Side-chain swaps in an antibody Fv against a LON substrate-binding domain

The target is a LON peptidase substrate-binding domain-containing protein from Actinomycetes, possibly just one domain of it.

Target sequence: MASTSVPLTLPVLPLDDEVVLPGMVVPLELSDPEVRAAVEAARAGSSGGKPQVLLVPRLDGSYAAVGALATVEQVGRLADGDPAALVRAVRRVRIGTGTTGPG

Starting Fv, heavy and light variable domains: VH: EVQLQQSGPELVRPGASMKISCKASGYDFILYKMNWVKQSHGKNLEWIGLIDLVLGILSYNQKFKGKATLTVDKSSSTAYMELLSLTSEDSAVYYCARSPVLPTENDSGIYWGQGTTLTVSS VL: QAVVTQESALTTSPGETVTLTCRSSTGAITEKSALNWVQEKPDHLFTGLIGGVTNRMPGVPARFSGSLIGDKAALTITGAQTEDEAIYFCALGYIDYMVFGGGTKLTVL

Computed backbone of the complex, before any changes:
């Protein structure tokens, strides 16, 4: 008798030269296709709670070992018309050998 | 429901400073801009400035730089405007007004405080 | 910086349809603009009516509607009521500032 678990995968969004702490709200530019795809994947995978993404610092092209789990709070357009999402960091998480990635 | 409750009317002497408070409730305070607006006699509205904690913006109308100082207290969901070196020309009704960072179909309008009447008299 | 222009005054009668307009000096107002309509009643009672050019705010009567007419924003009151006598402002929002029109005084006789 074998049992299998379904892995949970969250979209990953890199943060250039910044570290996001719990409680912070970060605007994401949805004009960037990778950002838009990640936010859309998080929204499609949500099952009743707020959509979630991983915010991972990227320094000199390398992802950090610790990122932030964030919820997608709002999706819309800034006053200049640029599409954006607002995400709130909830807690820090270690980026381990598990599966993470855009989209 | 969204509510903005401002501090009560003030009568102050010329040269004094005063601070108006705007207590917000019914929404996630840090996800919205807080604007301040002056209404003088003759119905004109003048935008004074705003704080946007999402985009990290503290912005003033050039006319009010040096006159007004905007702050917030996130823990109490309260915005403040301090007016300095008051003169009779500062006598007006002042409003806080919440505007969205991301206007959406269901959340795109401006919510207003009840106003604070300031009278500067000698 | 933009100048926002409105009619200074309009007169209507109960039951009539009236349209107020709002124009920006810096270009056309479009469906993507952060254009707002705000009502001022005595004594200094400000109420938001419309956001995002067309989106009626909660609790605002259905007789108020926002639209575009060419390059201008419009507020239409279909079947005006005596309580609609007020001053109406449009406000154009930017990322780091906001511009108000001069307001339209609507008289309902």
């Amino acid at each position: 008798m074998a049992s299998t678990s379904v892995p949970l995968t969250l979209p990953v969004l890199p943060l250039d030269d910044e570290v996001v702490l719990p409680g912070m709200v970060v605007p994401l530019e949805l004009s960037d296709p990778e950002v838009r795809a990640a936010v859309e994947a998080a929204r499609a995978g949500s099952s009743g709670g707020k959509p979630q993404v991983l915010l991972v610092p990227r320094l000199d092209g390398s992802y950090a070992a610790v990122g932030a789990l964030a919820t997608v709070e709002q999706v819309g357009r800034l006053a200049d018309g640029d599409p954006a999402a607002l995400v709130r960091a909830v807690r820090r998480v270690r980026i381990g050998t598990g599966t993470t990635g855009p989209g | 429901e969204v509510q903005l409750q401002q501090s009560g009317p003030e009568l102050v002497r010329p040269g004094a400073s005063m601070k108006i408070s705007c207590k917000a409730s019914g929404y996630d305070f840090i996800l919205y801009k807080m604007n301040w607006v002056k209404q003088s006699h003759g119905k004109n509205l003048e935008w004074i400035g705003l704080i946007d904690l999402v985009l990290g913006i503290l912005s003033y109308n050039q006319k009010f730089k040096g006159k007004a100082t905007l702050t917030v207290d996130k823990s109490s969901s309260t915005a403040y405007m301090e007016l300095l070196s008051l003169t009779s020309e500062d006598s007006a009704v002042y409003y806080c007004a919440r505007s969205p960072v991301l206007p959406t179909e269901n959340d795109s309008g401006i919510y207003w405080g009840q106003g604070t009447t300031l009278t500067v008299s000698s | 910086q933009a100048v926002v222009t409105q009619e200074s005054a309009l007169t209507t009668s109960p039951g009539e349809t009236v349209t107020l307009t709002c124009r920006s000096s810096t270009g056309a107002i479009t469906e993507k603009s952060a254009l707002n309509w705000v009502q001022e009643k005595p004594d200094h009672l400000f109420t938001g009516l419309i956001g995002g050019v067309t989106n009626r705010m909660p609790g605002v009567p259905a007789r108020f509607s926002g639209s575009l007419i060419g390059d201008k924003a419009a507020l239409t009151i279909t079947g005006a009521q005596t309580e609609d006598e007020a001053i109406y402002f449009c406000a154009l929002g930017y990322i780091d500032y906001m511009v108000f029109g001069g307001g339209t005084k609507l008289t309902v006789l």

The site is mostly strand, covering Val25 to Pro27, Glu73 to Leu78, Ala84, Leu86 and Arg88, with Ala79 and Asp80 in a loop. Binder residues carry H: for heavy or L: for light, and target residues have no prefix. Numbering is sequential along each chain. Every structure and binding outcome here is computed, and nothing is measured.

The starting Fv is the first working design. Its heavy CDR1 and CDR2 cover Val25 and Pro27, H:Leu102 in CDR3 lies along Gln74 to Leu78, and the light chain meets the loop.

Design 1. With H:Y32L and L:K32S, the binder is predicted to bind the target less readily. H:Tyr32 in heavy CDR1 hydrogen-bonds to Gln74, whereas leucine cannot and finds no steady contact. Serine in light CDR1 removes a positive charge near Arg77, and H:Asp28 no longer sits close to the like-charged Glu73. Any relief from repulsion apparently fails to cover what the two swaps cost. Neither is kept.

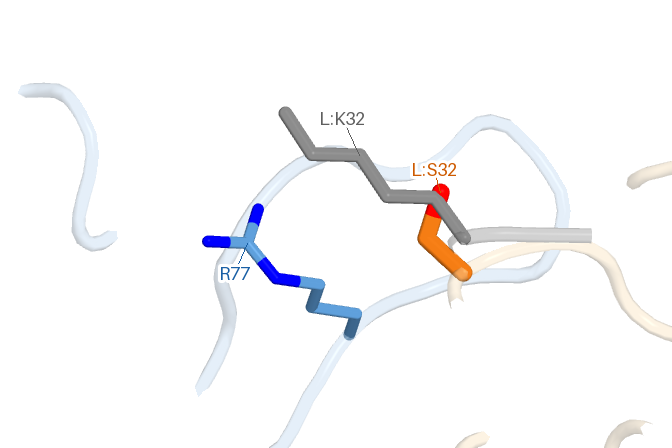
L:K32S beside Arg77, with the old side chain in gray, the new one in orange and the target in blue. Only one of the repeated predictions is pictured each time, with dashes for its possible hydrogen bonds; the discussion ignores those that don't recur across predictions.

Design 2. For predicted binding, H:I30Y with H:L102F is strongly detrimental. H:Ile30 rests on Val25, and H:Leu102 fits between the Gln74 to Leu78 stretch and Ala84 to Leu86. The variant cannot be placed reliably on the target, so its contacts are unknown. Rigid rings may be too bulky for one or both spots. The working design stands.

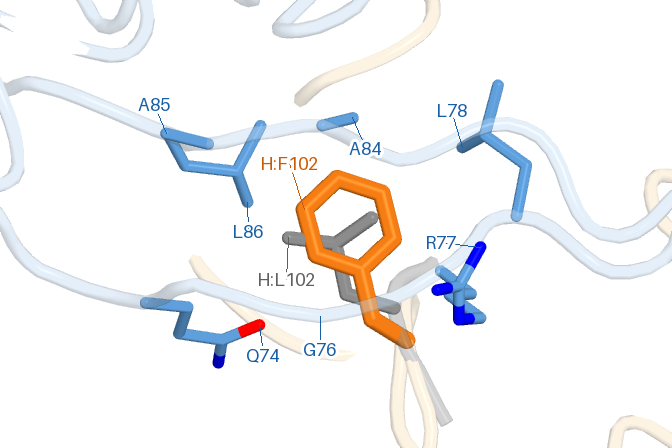
H:L102F with Gln74, Gly76, Arg77, Leu78 and Ala84 to Leu86.

Design 3. Relative to the working design, H:I30V with H:V101I probably binds better in the model. H:Val30, one carbon smaller, still meets Val25, and H:Ile101 in CDR3, one carbon larger, still meets Leu86. The partners are unchanged, so the gain may come from a finer fit between hydrophobic surfaces, though neither swap can be credited alone. Both enter the working design.

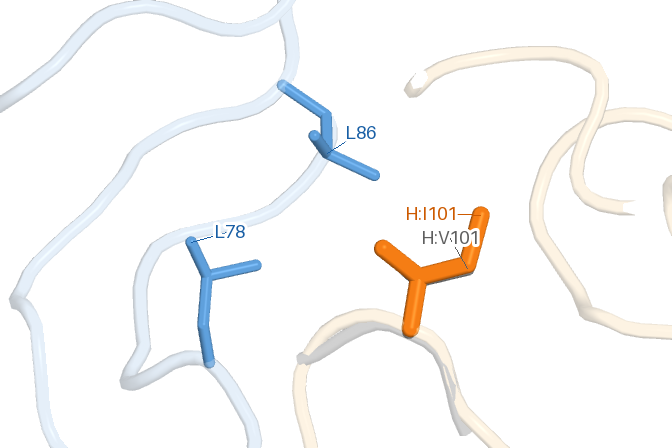
H:V101I near Leu78 and Leu86.

Design 4. The swaps are H:L31F and L:G93L, and the computed hold on the target is looser. H:Leu31 in CDR1 lies against Val25 and Glu73. Phenylalanine keeps these and reaches Gln74, Leu86 and Arg88, while light CDR3 position 93 only grazes Ala79 before and after. The wider contact brings no net gain, perhaps because the ring crowds polar side chains. Both swaps are dropped.

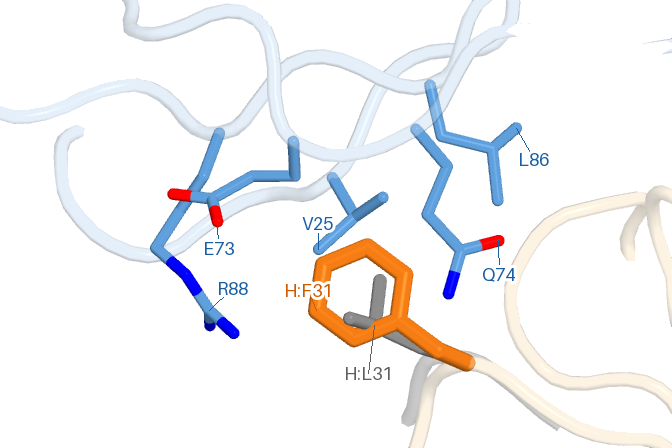
H:L31F among Val25, Glu73, Gln74, Leu86 and Arg88.

Design 5. Once H:Y32F and L:G93F are introduced, the binder is expected to be about as tight as before. In this working design H:Tyr32 only brushes Gln74, and phenylalanine does likewise, so the hydroxyl seems dispensable here. L:Phe93 stays marginal to Ala79. Its apparent tolerance suggests that H:Phe31 was the likelier problem in design 4. The working design is unchanged.

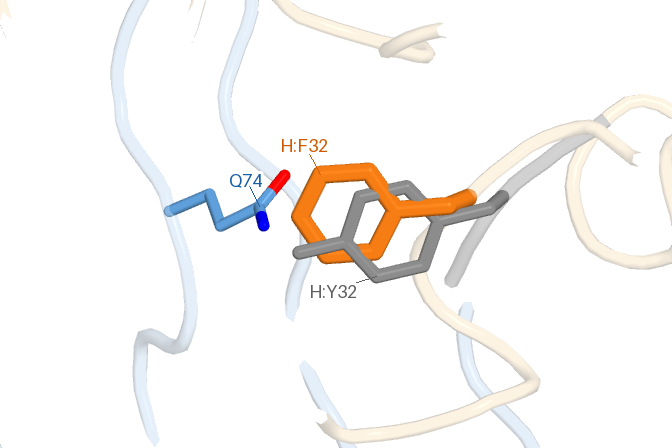
H:Y32F next to Gln74.

Design 6. The pair H:D28W and H:L31F is predicted to destabilize the complex severely. H:Asp28 in CDR1 forms a salt bridge with Arg88, which tryptophan cannot make, and phenylalanine again replaces the leucine on Val25 and Glu73. No dependable bound structure emerges. The drop exceeds that of design 4, which points toward the lost carboxylate or two rings crowding one loop. Neither swap is retained.

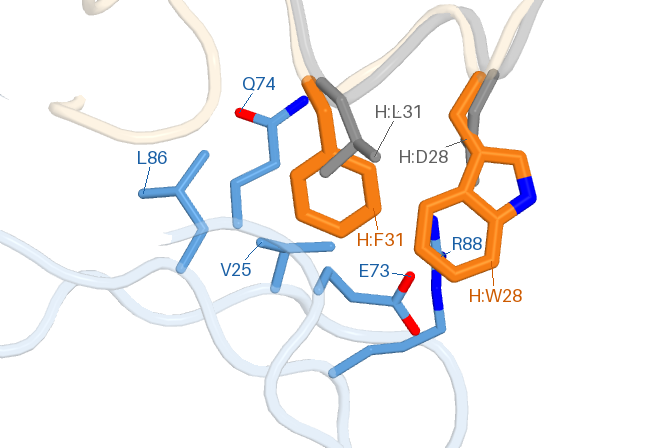
H:L31F and H:D28W laid onto the earlier design's pose, with Val25, Glu73, Gln74, Leu86 and Arg88.

Design 7. Carrying H:D28K and H:L102G, the binder is computed to bind far less readily. Lysine puts a positive charge where aspartate paired with Arg88, and glycine removes the side chain lying along Gln74 to Leu78. The model settles on no trustworthy arrangement. Repulsion or an emptied hydrophobic contact could each account for this. The working design stays.

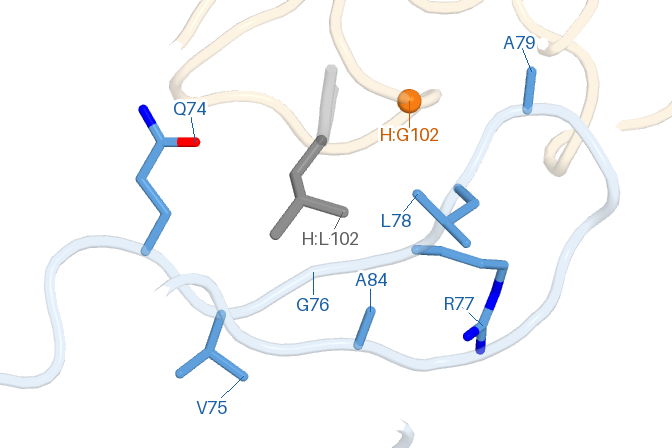
H:L102G laid onto the earlier design's pose, with Gln74 to Ala79 and Ala84.

Design 8. As far as modelled binding goes, H:L31F with H:V54I is detrimental. H:Phe31 again spreads to Gln74, Leu86 and Arg88, and H:Ile54 in CDR2 keeps valine's partners, Val25, Pro27 and Leu86. L:Ala34 gains Ala79, but H:Val30 loses Val25 and H:Leu55 loses Leu78. The added bulk may push neighbouring residues off the surface. The pair is set aside.

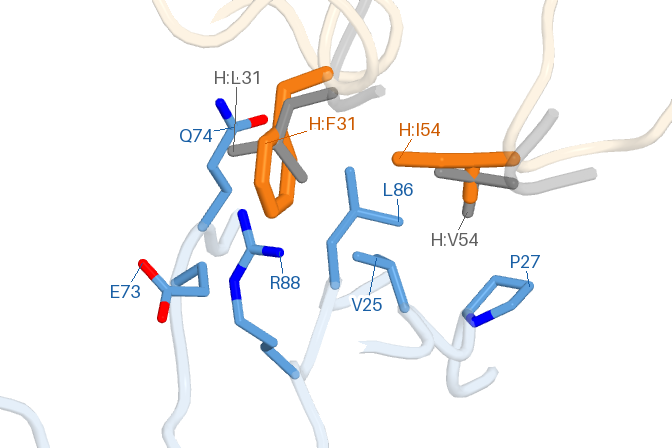
H:L31F and H:V54I with Val25, Pro27, Glu73, Gln74, Leu86 and Arg88.

Design 9. Compared with the working design, H:D107T with L:G93S is predicted to bind about the same. Heavy CDR3 position 107 skims Gln74 as either aspartate or threonine, and L:Ser93 is as peripheral to Ala79 as glycine. H:Val54 loses Leu86 without evident cost. Both swapped positions seem too far out to matter much, and neither swap is adopted.

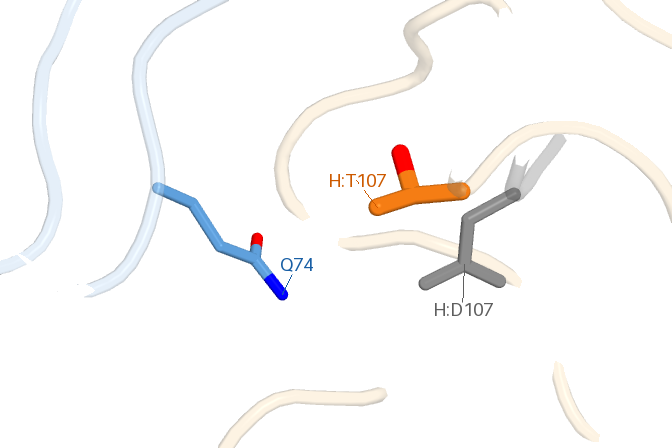
H:D107T near Gln74.

Design 10. The swaps are H:L102F and L:K32G, and the predicted hold is much looser. H:Phe102 keeps Gly76, Leu78 and Ala84 to Leu86 but gives up Gln74, Val75 and Arg77. L:Gly32 sheds the charge near Arg77 and makes only faint contact. H:Pro103 gains a backbone hydrogen bond with Arg77, and H:Thr104 reaches Gln74 and Val75. However, H:Val30, H:Val54 and H:Leu55 lose Val25, Leu86 and Leu78 respectively. The ring plausibly reseats CDR3 at the other heavy loops' expense. Both swaps are discarded.

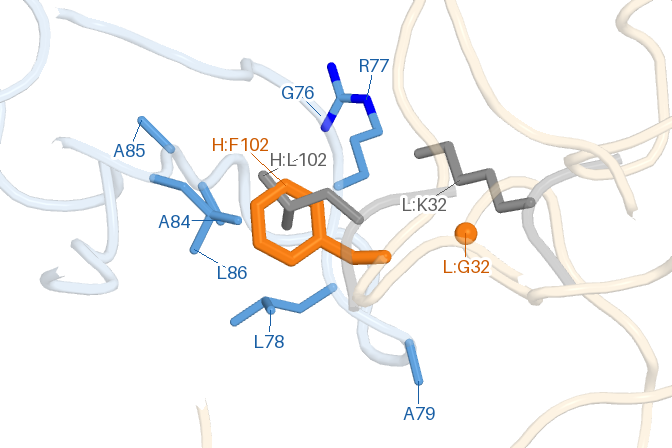
H:L102F and L:K32G with Gly76 to Ala79 and Ala84 to Leu86.

Design 11. Once H:G56S and L:M57V are introduced, the Fv becomes a tighter binder in the prediction. Each lies in its chain's CDR2, and neither touches the target steadily before or after. Nearby, H:Val54 trades Leu86 for Val26. The contacts do not really explain the gain, although an indirect effect on loop shape is possible. Both swaps join the working design.

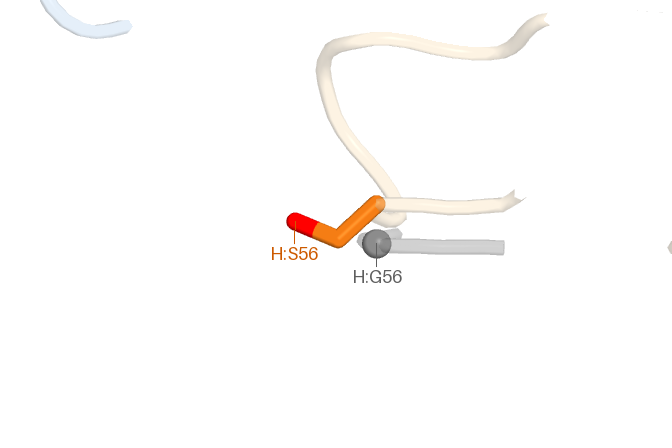
H:G56S, with no target residue close enough to be drawn.

Design 12. In the model, H:L102W with H:T104N greatly destabilizes the complex. H:Leu102 now covers Gln74 to Leu78 and Leu86, while H:Thr104 hardly reaches Arg77. The variant has no reliable binding position. Given how little the threonine touches, the large indole is the likelier cause, consistent with the phenylalanine designs. Neither is carried forward.

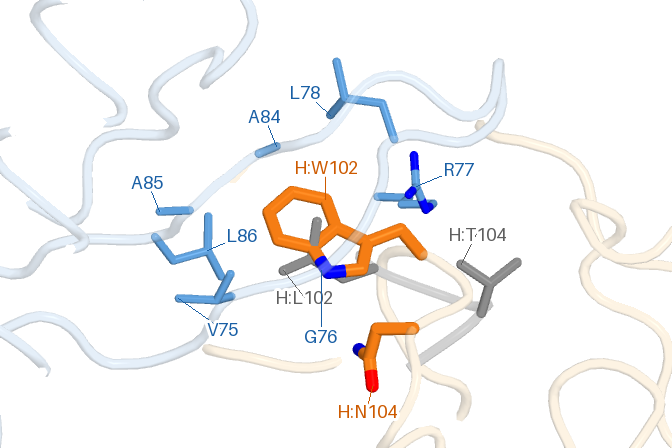
H:L102W and H:T104N with Val75 to Leu78 and Ala84 to Leu86.

Design 13. With H:D28G and H:L31I, the binder is expected to bind much less readily. Glycine escapes the like charge of Glu73 but forfeits the Arg88 salt bridge. Isoleucine, branched nearer the backbone than leucine, keeps Val25 and loses Glu73, and H:Val54 slips off Val26. The salt bridge may be worth more than the repulsion costs, though isoleucine could share the blame. The working design holds.

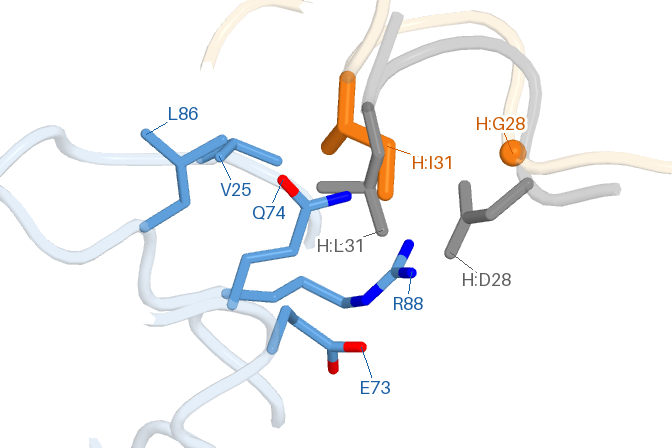
H:L31I and H:D28G with Val25, Glu73, Gln74, Leu86 and Arg88.

Design 14. For computed binding, H:D28E with H:L102M is highly detrimental. Glutamate preserves the Arg88 salt bridge and remains near Glu73, and methionine touches the same residues as leucine. Elsewhere, H:Val30 loses Val25 and H:Leu31 loses Glu73. These changes only partly explain so large a drop. Longer, more flexible side chains may shift the loops, which would mean that matching charge and hydrophobicity is not enough. Both are dropped.

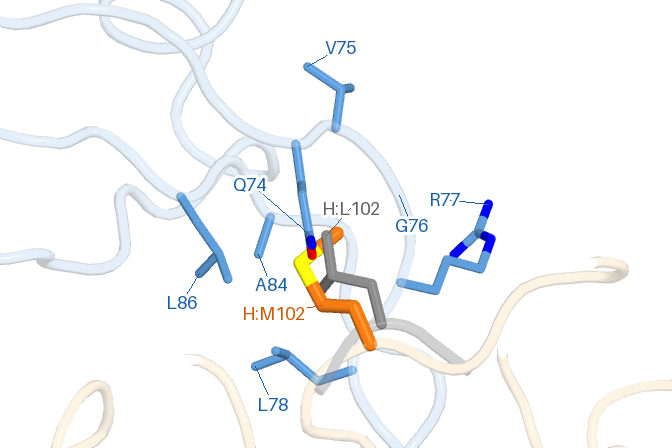
H:L102M with Gln74 to Leu78, Ala84 and Leu86.

Design 15. Against the working design, H:V54W with H:T104E probably binds far worse in the model. H:Val54 sits on Val25, Val26 and Pro27, and H:Thr104 is at the fringe of Arg77. Glutamate could in principle pair with that arginine, but no credible complex appears. Tryptophan may simply not fit the space that valine fills. Neither swap is taken.

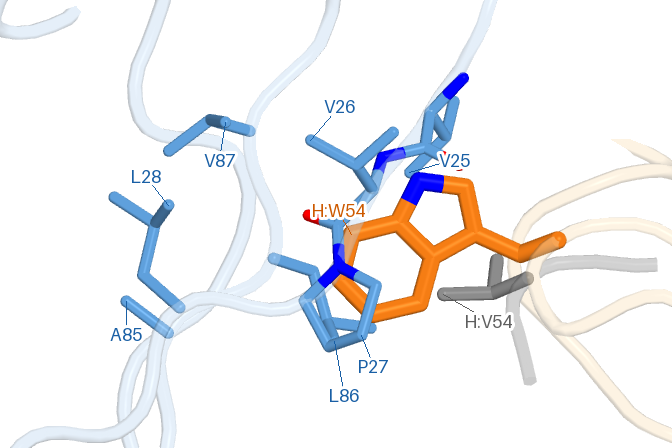
H:V54W laid onto the earlier design's pose, with Val25 to Leu28 and Ala85 to Val87.

Design 16. The swaps are H:Y32N and H:I101W, and the modelled hold is far looser. In the working design H:Tyr32 again hydrogen-bonds to Gln74, and H:Ile101 rests on Leu86. The variant's placement is too uncertain to give contacts. Asparagine may be too short to stand in for tyrosine, and tryptophan too large beside Leu86. The working design remains.

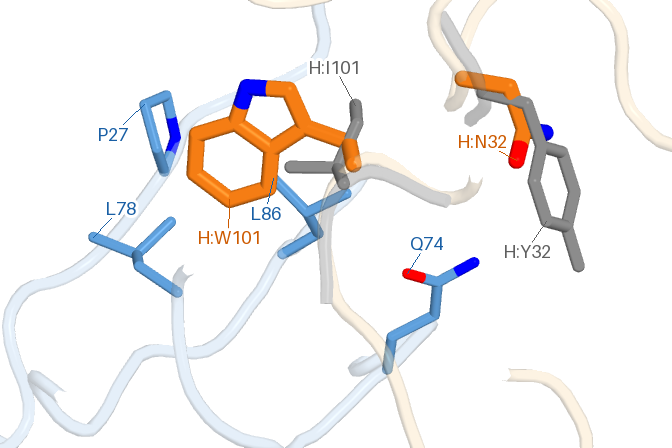
H:I101W and H:Y32N with Pro27, Gln74, Leu78 and Leu86.

The best overall is design 11, carrying H:I30V, H:G56S, H:V101I and L:M57V. It is predicted to bind far better than the start, with moderate confidence in its interface.

Final sequence: VH: EVQLQQSGPELVRPGASMKISCKASGYDFVLYKMNWVKQSHGKNLEWIGLIDLVLSILSYNQKFKGKATLTVDKSSSTAYMELLSLTSEDSAVYYCARSPILPTENDSGIYWGQGTTLTVSS VL: QAVVTQESALTTSPGETVTLTCRSSTGAITEKSALNWVQEKPDHLFTGLIGGVTNRVPGVPARFSGSLIGDKAALTITGAQTEDEAIYFCALGYIDYMVFGGGTKLTVL

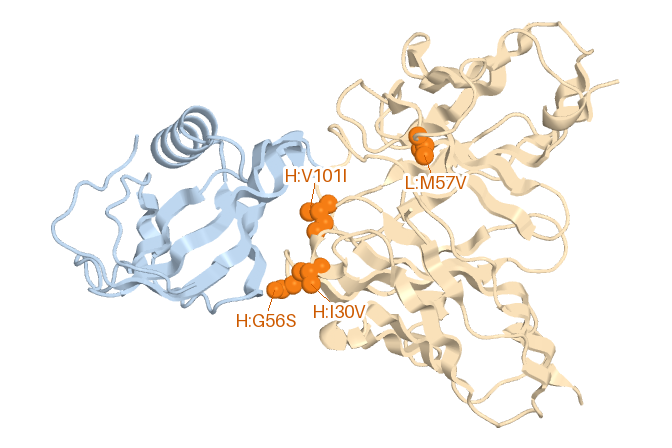
The final complex, with the target in pale blue, the binder in pale orange and side chains differing from the start as orange spheres.

The predictions favor compact aliphatic side chains on this target's hydrophobic strands: H:Val30 and H:Leu31 on Val25, H:Val54 on Val25 to Pro27, H:Leu55 on Pro27 and Leu78, and H:Ile101 on Leu86. H:Pro103 and L:Ile95 cover Leu78 and Ala79. Above all they favor H:Leu102 along Gln74 to Leu78 and H:Asp28 opposite Arg88, since every design replacing either fares far worse, even with methionine or glutamate. Heavy position 32 seems to want an aromatic ring near Gln74, and H:Ser56 with L:Val57 is favored without direct contact.

The predictions disfavor rings at heavy positions 28, 30, 31, 54, 101 and 102, even where a ring touches more of the target. Removing L:Lys32 from beside Arg77 shows no benefit, and changes at L:Gly93 and H:Asp107 offer little. Because all swaps come in pairs, each single-position preference remains an inference.